# A nanobody against a DUF4258 domain-containing protein

The starting design was a 125-residue nanobody, modelled against a DUF4258 domain-containing protein from Candidatus Woykebacteria. Every structure and outcome here was computed rather than measured in an assay.

Target: MLNYILREIIFRNHVSDKIDIFKELGWDISFNQIKNTVNNPDLTGKTKQNQPTAITFLNQKHILRVVYEIRNDIIEVITIHISRKGRYGT

Starting design: QVQLVESGGGVVQTGDSLMLSCTVSGHTSSVEEAGWFRQTPRKQREFVAAIQYRNGEEIYGNSVKGRFTVSRDNAKNMVYLRMNSLKPEDTAVYFCAVGTNVDGYAIEESDYDYWGQGTQVTVSS

Structure prediction before any mutation:
């Protein structure tokens, strides 16, 4: 029963700009990949402003981090980041 | 150079809450991230939660999602782990750790430079 009611995921306009920037840097991030990260993350978190985050591993060194909020059962993706996990030079 | 001491462990029942504390002392100005790991016998340490000092971001493992909260008190050099809705599967030795040369997200054991001695949490059925 509840499986028929999936939260709608919408994106702020900024997200498409971030996708384009990442593509220029060699990362092929899609809207579907962002949705999958929100729905089935490897890790979760919160920003200082109490916004939920979802994290998925892109490879051994990098993660995709999605910052979102939930209003009226709608998920709005605010922004995305590609970040490193771990540290250099150790 | 950095010393960590955990406290607050103990024996509790399924469904209970418990708060762990970690006192961070020594050369603390170099600390960039604090985290909690846990270990059961015959297993590697599992990432539980972390908090970044610079921006306050919290990160959680999926097994504790929605149940645990990491926080810090910068003035007291304390890091906390509040554990709610405890399950027998949460039984482990809990370690706090800090990273001092982190240029990304410290989510693996090797990302952390200094470790506490651990505190036992036992959750009874």
């Amino acid at each position: 029963m509840l499986n028929y009611i999936l939260r709608e995921i919408i994106f702020r306009n900024h997200v498409s700009d971030k996708i384009d920037i990442f593509k220029e840097l060699g990362w092929d991030i899609s809207f579907n990949q962002i949705k999958n990260t929100v729905n089935n993350p490897d890790l979760t978190g919160k920003t200082k402003q109490n916004q939920p985050t979802a994290i998925t591993f892109l490879n051994q060194k990098h993660i995709l981090r999605v910052v979102y909020e939930i209003r009226n059962d709608i998920i709005e993706v605010i922004t995305i980041h590609i970040s490193r996990k771990g540290r250099y030079g150790t | 150079q950095v010393q960590l001491v955990e406290s607050g462990g103990g024996v509790v029942q399924t469904g209970d809450s418990l708060m762990l504390s970690c006192t961070v002392s020594g050369h603390t100005s170099s600390v960039e991230e604090a985290g909690w790991f846990r270990q059961t016998p015959r297993k590697q340490r599992e990432f539980v939660a972390a908090i970044q000092y610079r921006n306050g971001e919290e990160i959680y493992g999926n097994s504790v999602k929605g149940r645990f909260t990491v926080s810090r008190d910068n003035a007291k050099n304390m890091v906390y782990l509040r554990m709610n809705s405890l399950k027998p599967e949460d039984t482990a030795v809990y370690f706090c750790a800090v990273g001092t040369n982190v240029d990304g997200y410290a989510i693996e054991e090797s990302d952390y430079d200094y470790w506490g001695q651990g505190t036992q949490v036992t959750v009874s059925s």

Numbering is sequential along each chain, not by an antibody scheme.

The nanobody sat on two neighbouring patches. Its E58 and Y60 made backbone hydrogen bonds with target strand residues K46 and T44, its F47, I59 and I107 gathered around target L43, and its E57 paired with target R65. CDR3 followed the target's basic stretch from R84 to Y88, where binder D103, E108 and D113 formed salt bridges with R84, K85 and R87, respectively. Binder Y105 lay against target I63, R65 and S83.

## Step 1: N101W+Y105S

With N101W+Y105S in CDR3, the binder was predicted to be looser than the starting design. N101 had only grazed target R87 and Y88, whereas Y105 had packed on I63, R65 and S83 and hydrogen-bonded to R65. Serine is too small to cover that surface, but the variant had no reliable pose, and this pair alone could not apportion blame.

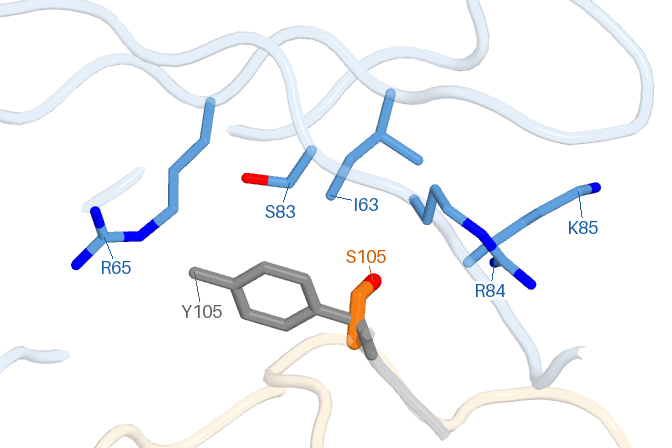
Y105S laid onto the earlier pose, with the old side chain gray, the new one orange, and target residues including I63, R65 and S83 blue. Throughout, dashed lines are the polar contacts of just the one model drawn; a bond that most other predictions lack is treated as absent in the text.

## Step 2: N101W

Predicted binding after N101W alone remained comparable, and the starting design stayed. The model could not place this variant with confidence, so what tryptophan did near target R87 and Y88 was unknown. The result pointed to Y105S as the likelier cause of the previous loss.

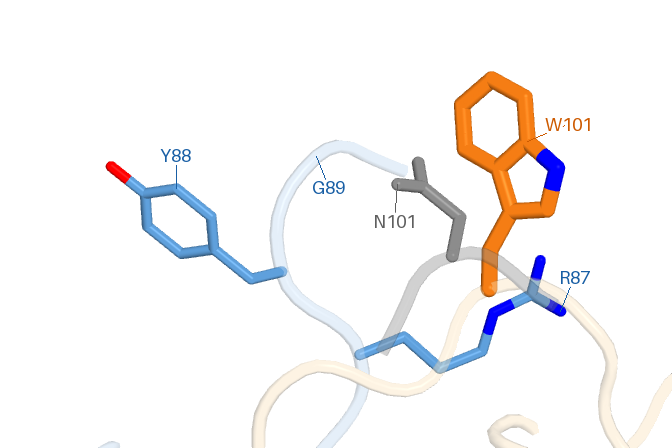
N101W beside target R87, Y88 and G89.

## Step 3: Y105A

The Y105A mutant showed diminished computed binding. Its pose was uncertain, but alanine has neither the ring that lay on target I63, R65 and S83 nor a side-chain hydrogen-bonding group. Losing these probably explained the drop.

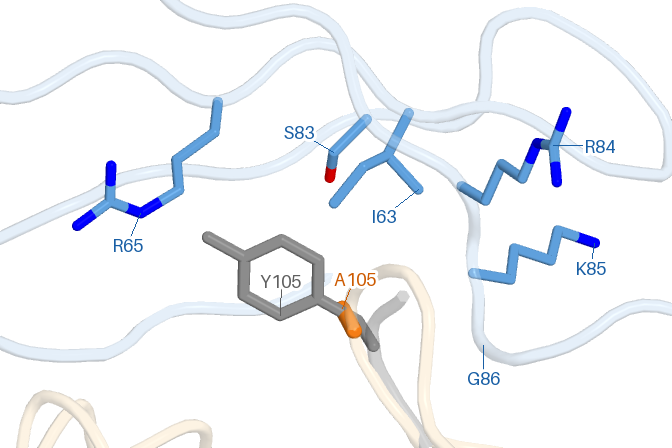
Y105A with target I63, R65 and S83.

## Step 4: I107K

The binder bearing I107K was expected to hold the target less well than the running best. This CDR3 isoleucine had rested on target L43, F57 and K85. No dependable pose emerged, but a charge would plausibly be unwelcome among hydrophobic side chains and beside another lysine.

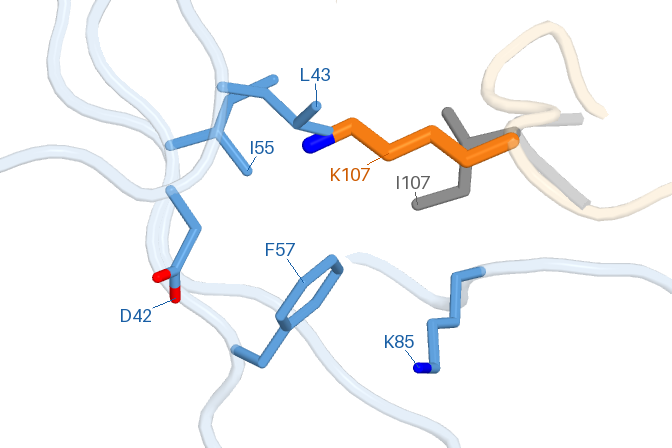
I107K laid onto the earlier pose, near target L43, F57 and K85.

## Step 5: S110I+D111L

S110I+D111L was predicted to be unfavorable. In CDR3, S110 had brushed target R87 and D111 had packed on G86. Hydrophobic side chains may have suited this polar loop poorly, though the pose was unresolved and neither substitution was isolated.

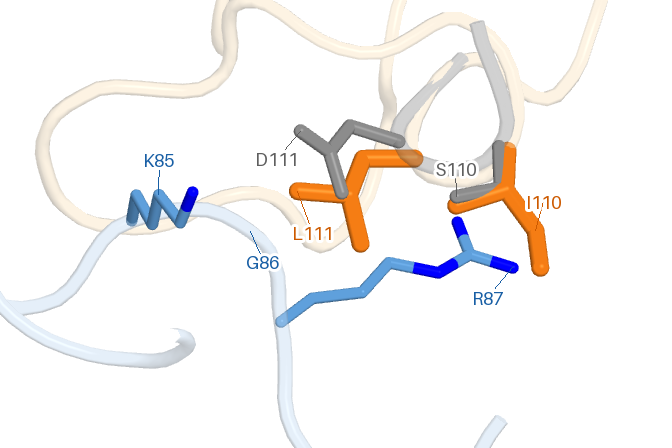
S110I+D111L laid onto the earlier pose, near target K85, G86 and R87.

## Step 6: D111W

D111W left the binder likely looser than the running best, according to the model. Again there was no trustworthy pose. I would suspect that a compact acid fitted against target G86, between two basic residues, more easily than a bulky indole.

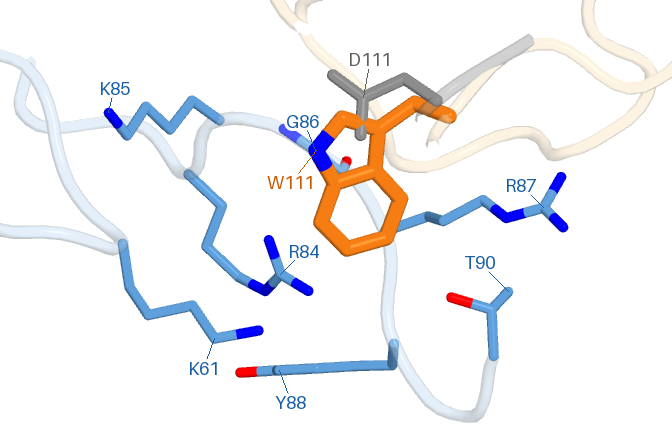
D111W laid onto the earlier pose, near target K85, G86, R87 and Y88.

## Step 7: D103L

Predicted binding improved after D103L, which became the running best. Aspartate had formed a salt bridge with target R84, packed on Y88 and hydrogen-bonded to its backbone. Leucine packed on R84, R87 and Y88, and its main chain bonded to that of G86. Arginine and tyrosine offer considerable nonpolar surface, and the closer fit apparently outweighed the lost charge pair.

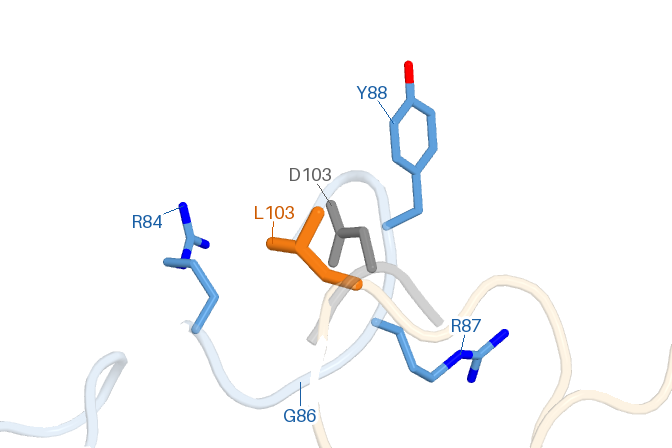
D103L among target R84, G86, R87 and Y88.

## Step 8: D113Q

Adding D113Q enhanced computed binding, and it was carried forward. This CDR3 position exchanged its salt bridge with target R87 for packing against the same arginine. Exposed salt bridges often yield little once desolvation is paid for, so the longer, neutral glutamine may have been the better neighbour.

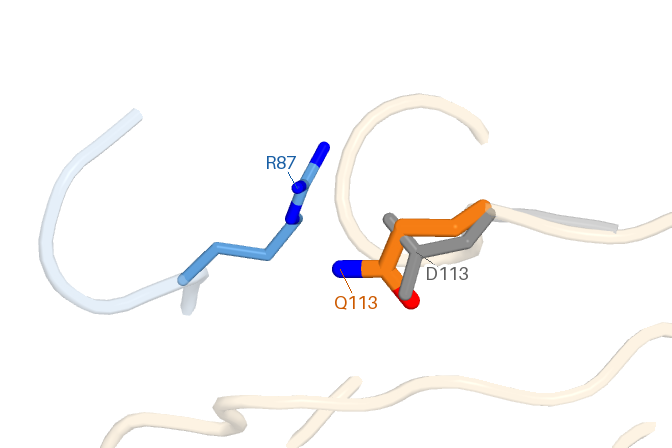
D113Q beside target R87.

## Step 9: N101S

The binder bearing N101S was predicted to stick far worse than the running best. By now binder N101 had acquired a backbone hydrogen bond with target Y88, and with serine the pose became uncertain. Serine keeps the same backbone, so the asparagine side chain may have been steadying the loop. Tryptophan had been tolerated here, but before that bond formed.

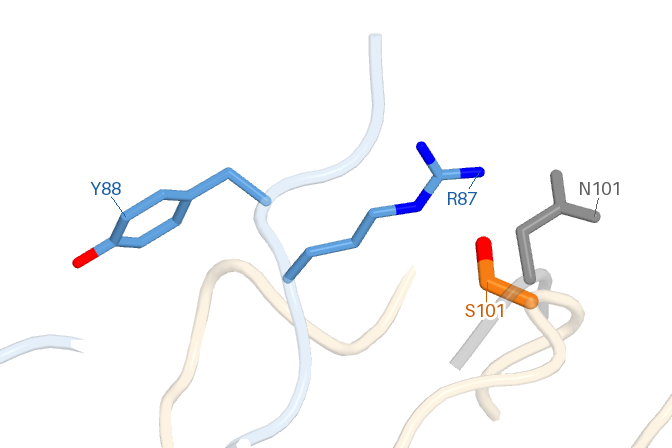
N101S near target R87 and Y88.

## Step 10: G56D

G56D was favorable in the prediction and joined the running best. The CDR2 glycine had made no consistent contact, and aspartate only just reached target K48. Attraction to the lysine or a stiffer loop might have helped, but so light a touch did not establish why.

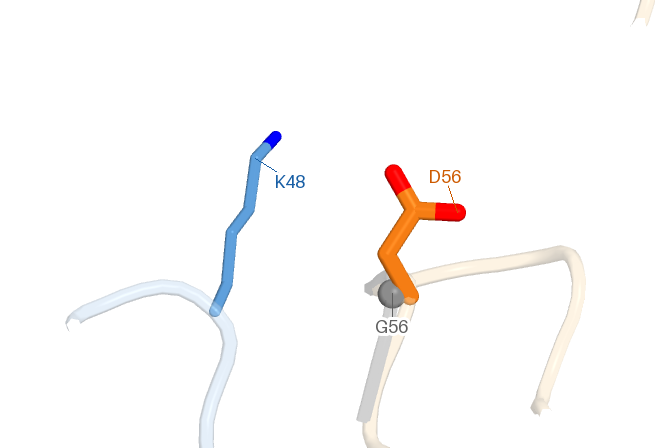
G56D near target K48.

## Step 11: G104W

With G104W, the binder was computed to be much looser than the running best. Glycine had grazed target R84, and tryptophan did little more, brushing R84 and G86. Nearby, binder Y105 lost its backbone bond with target R84 and took up packing on K85, which binder I107 lost. The bulk probably distorted a CDR3 turn that relied on glycine.

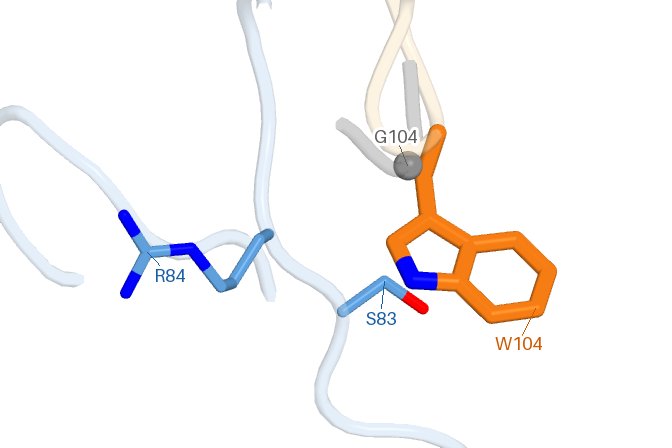
G104W near target S83 and R84.

## Step 12: L103E+Y105Q

Predicted binding deteriorated sharply after L103E+Y105Q, and the model found no convincing pose. The pair removed both the leucine lying on target R84, R87 and Y88 and the ring lying on I63, R65 and S83. Earlier results made the tyrosine a suspect, but the two effects could not be separated.

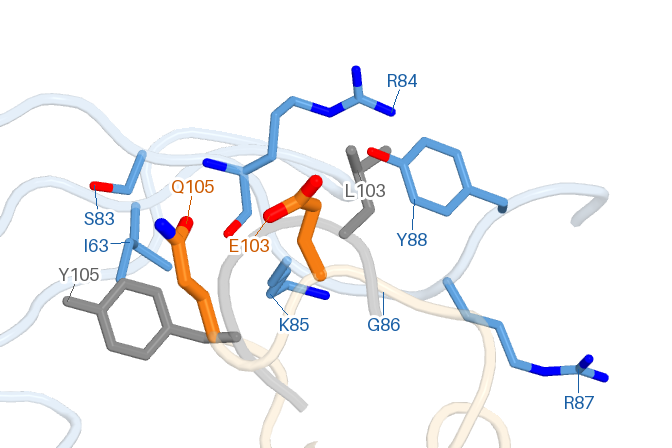
L103E+Y105Q laid onto the earlier pose, near target I63, S83, R84, R87 and Y88.

## Step 13: L103D+E108K

The L103D+E108K mutant had enhanced predicted binding and became the running best. The restored aspartate kept leucine's packing partners and backbone bond with target G86, regained the R84 salt bridge and added a backbone bond with K85. Binder N101 gained another hydrogen bond to the backbone of target Y88, and binder E57 now packed on R65.

K108, meanwhile, replaced a salt bridge to target K85 with a like charge nearby, which would not explain a gain. CDR3 may have settled better as a whole, but neither substitution could be credited alone.

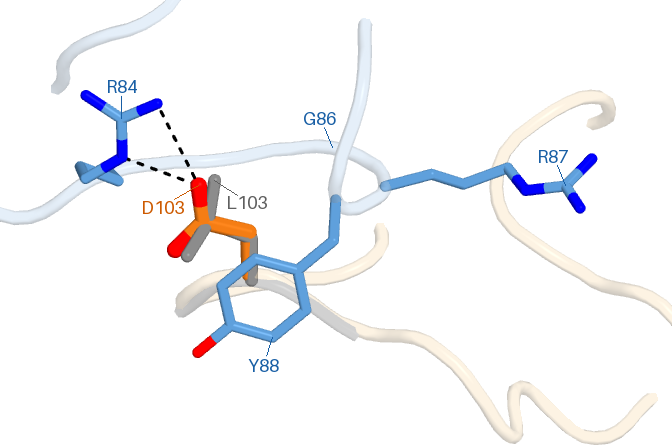
L103D with target R84, G86, R87 and Y88.

## Step 14: S110D

The binder bearing S110D was expected to hold about as well as the running best, and the substitution was not kept. Where serine had brushed target R87, aspartate made a hydrogen bond to it through the backbone, but binder Q113 lost its packing on that arginine. The two changes may have cancelled.

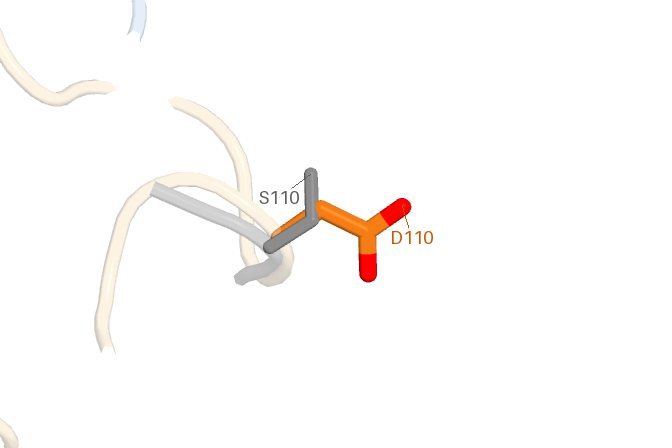
S110D, with no target residue close enough to be drawn.

## Step 15: D56Y+D111K

D56Y+D111K was strongly unfavorable in the prediction. Y56 packed on target K48, which aspartate had only grazed, and K111 shifted from target G86 to R87 and Y88. Binder D103 and Y105 gained backbone bonds, but N101 lost its hydrogen bonds to target Y88, and D103 its packing on R84. Removing two acids near basic residues and rearranging CDR3 could both have hurt, and neither substitution was tested alone.

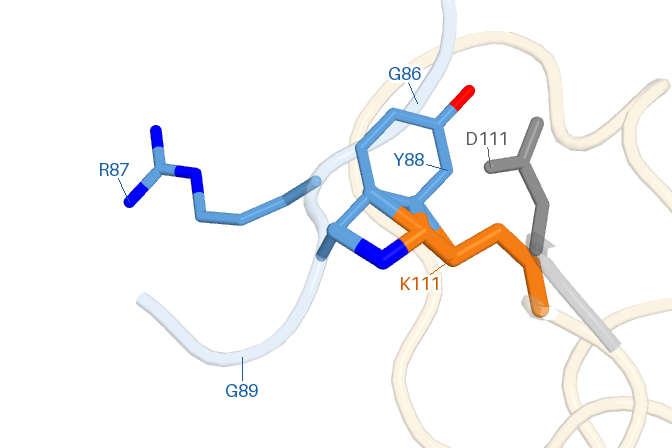
D111K near target G86, R87 and Y88.

## Step 16: D103N

D103N was predicted to be on par with the running best, so aspartate stayed. Asparagine gave up the target R84 salt bridge and the packing on R87, but kept packing on R84 and Y88 and the backbone bonds with K85 and G86. Binder Y105 also picked up K85. As with leucine, fit seemed to matter more than charge.

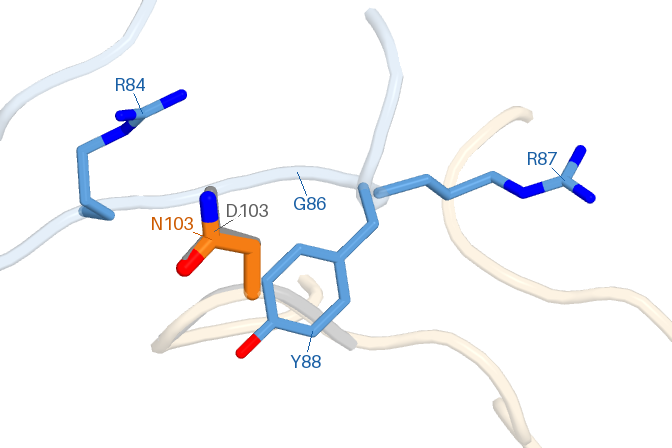
D103N with target R84, G86, R87 and Y88.

## Step 17: Y105H

Computed binding deteriorated greatly after Y105H. Histidine kept the backbone bonds with target R84 and G86 and the packing on I63, but lost the packing on R65 and S83 and the hydrogen bond to R65. A new contact between binder I59 and target I55 did not compensate. Aromaticity alone was apparently insufficient without tyrosine's reach and hydroxyl.

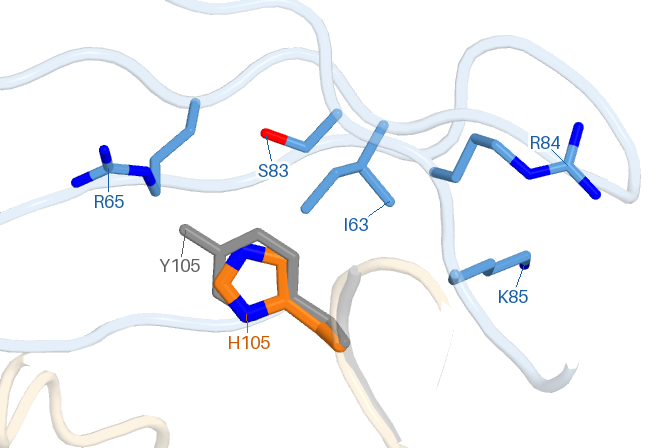
Y105H with target I63, R65 and S83.

## Step 18: I59N

The I59N mutant showed greatly diminished predicted binding. The CDR2 isoleucine had packed on target L43, whereas asparagine merely skimmed T44, G45, T53 and I55. Binder Y105 gained contact with target I55, but binder E57 lost packing on R65, and N101 and D103 each lost a hydrogen bond. A polar group in the hydrophobic cluster probably unsettled both patches.

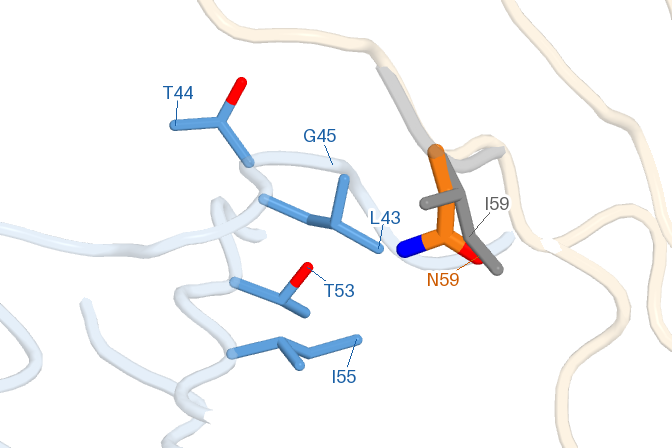
I59N near target L43, T44, G45, T53 and I55.

## The final design and what the target wants

The overall best came from step 13 and carried G56D+E108K+D113Q, with position 103 back at aspartate. Its modelled interface was confident, and its predicted binding was far better than at the start.

Final design: QVQLVESGGGVVQTGDSLMLSCTVSGHTSSVEEAGWFRQTPRKQREFVAAIQYRNDEEIYGNSVKGRFTVSRDNAKNMVYLRMNSLKPEDTAVYFCAVGTNVDGYAIKESDYQYWGQGTQVTVSS

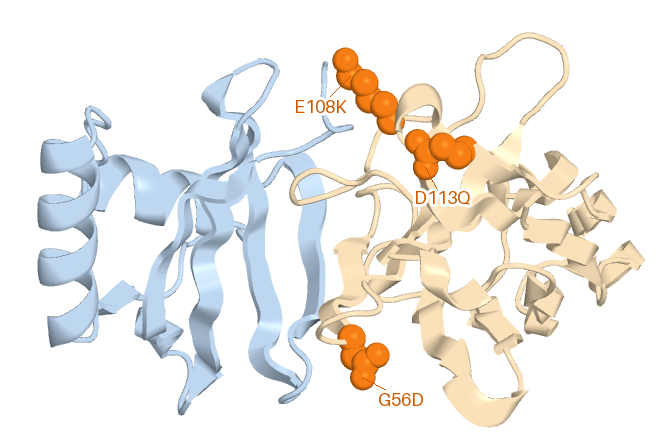
The whole final complex, target pale blue and binder pale orange, with side chains that differ from the start as orange spheres.

The predictions favored hydrophobic side chains at binder 59 and 107, against target L43, and tyrosine at 105, spanning target I63, R65 and S83. They favored glycine at binder 104 and, once the loop had settled, asparagine at 101, with CDR3 bonded backbone to backbone along target R84 to Y88. Binder 103 accepted leucine, aspartate or asparagine, depending on context, while aspartate was preferred at 56 and glutamine at 113. The strand pairing through binder E58 and Y60 persisted but was never tested.

The changes to avoid were smaller residues at binder 105, polar or charged ones at 59 and 107, and bulk at 104 or 111. Basic as this surface was, the predictions favored packing and backbone fit over keeping every salt bridge.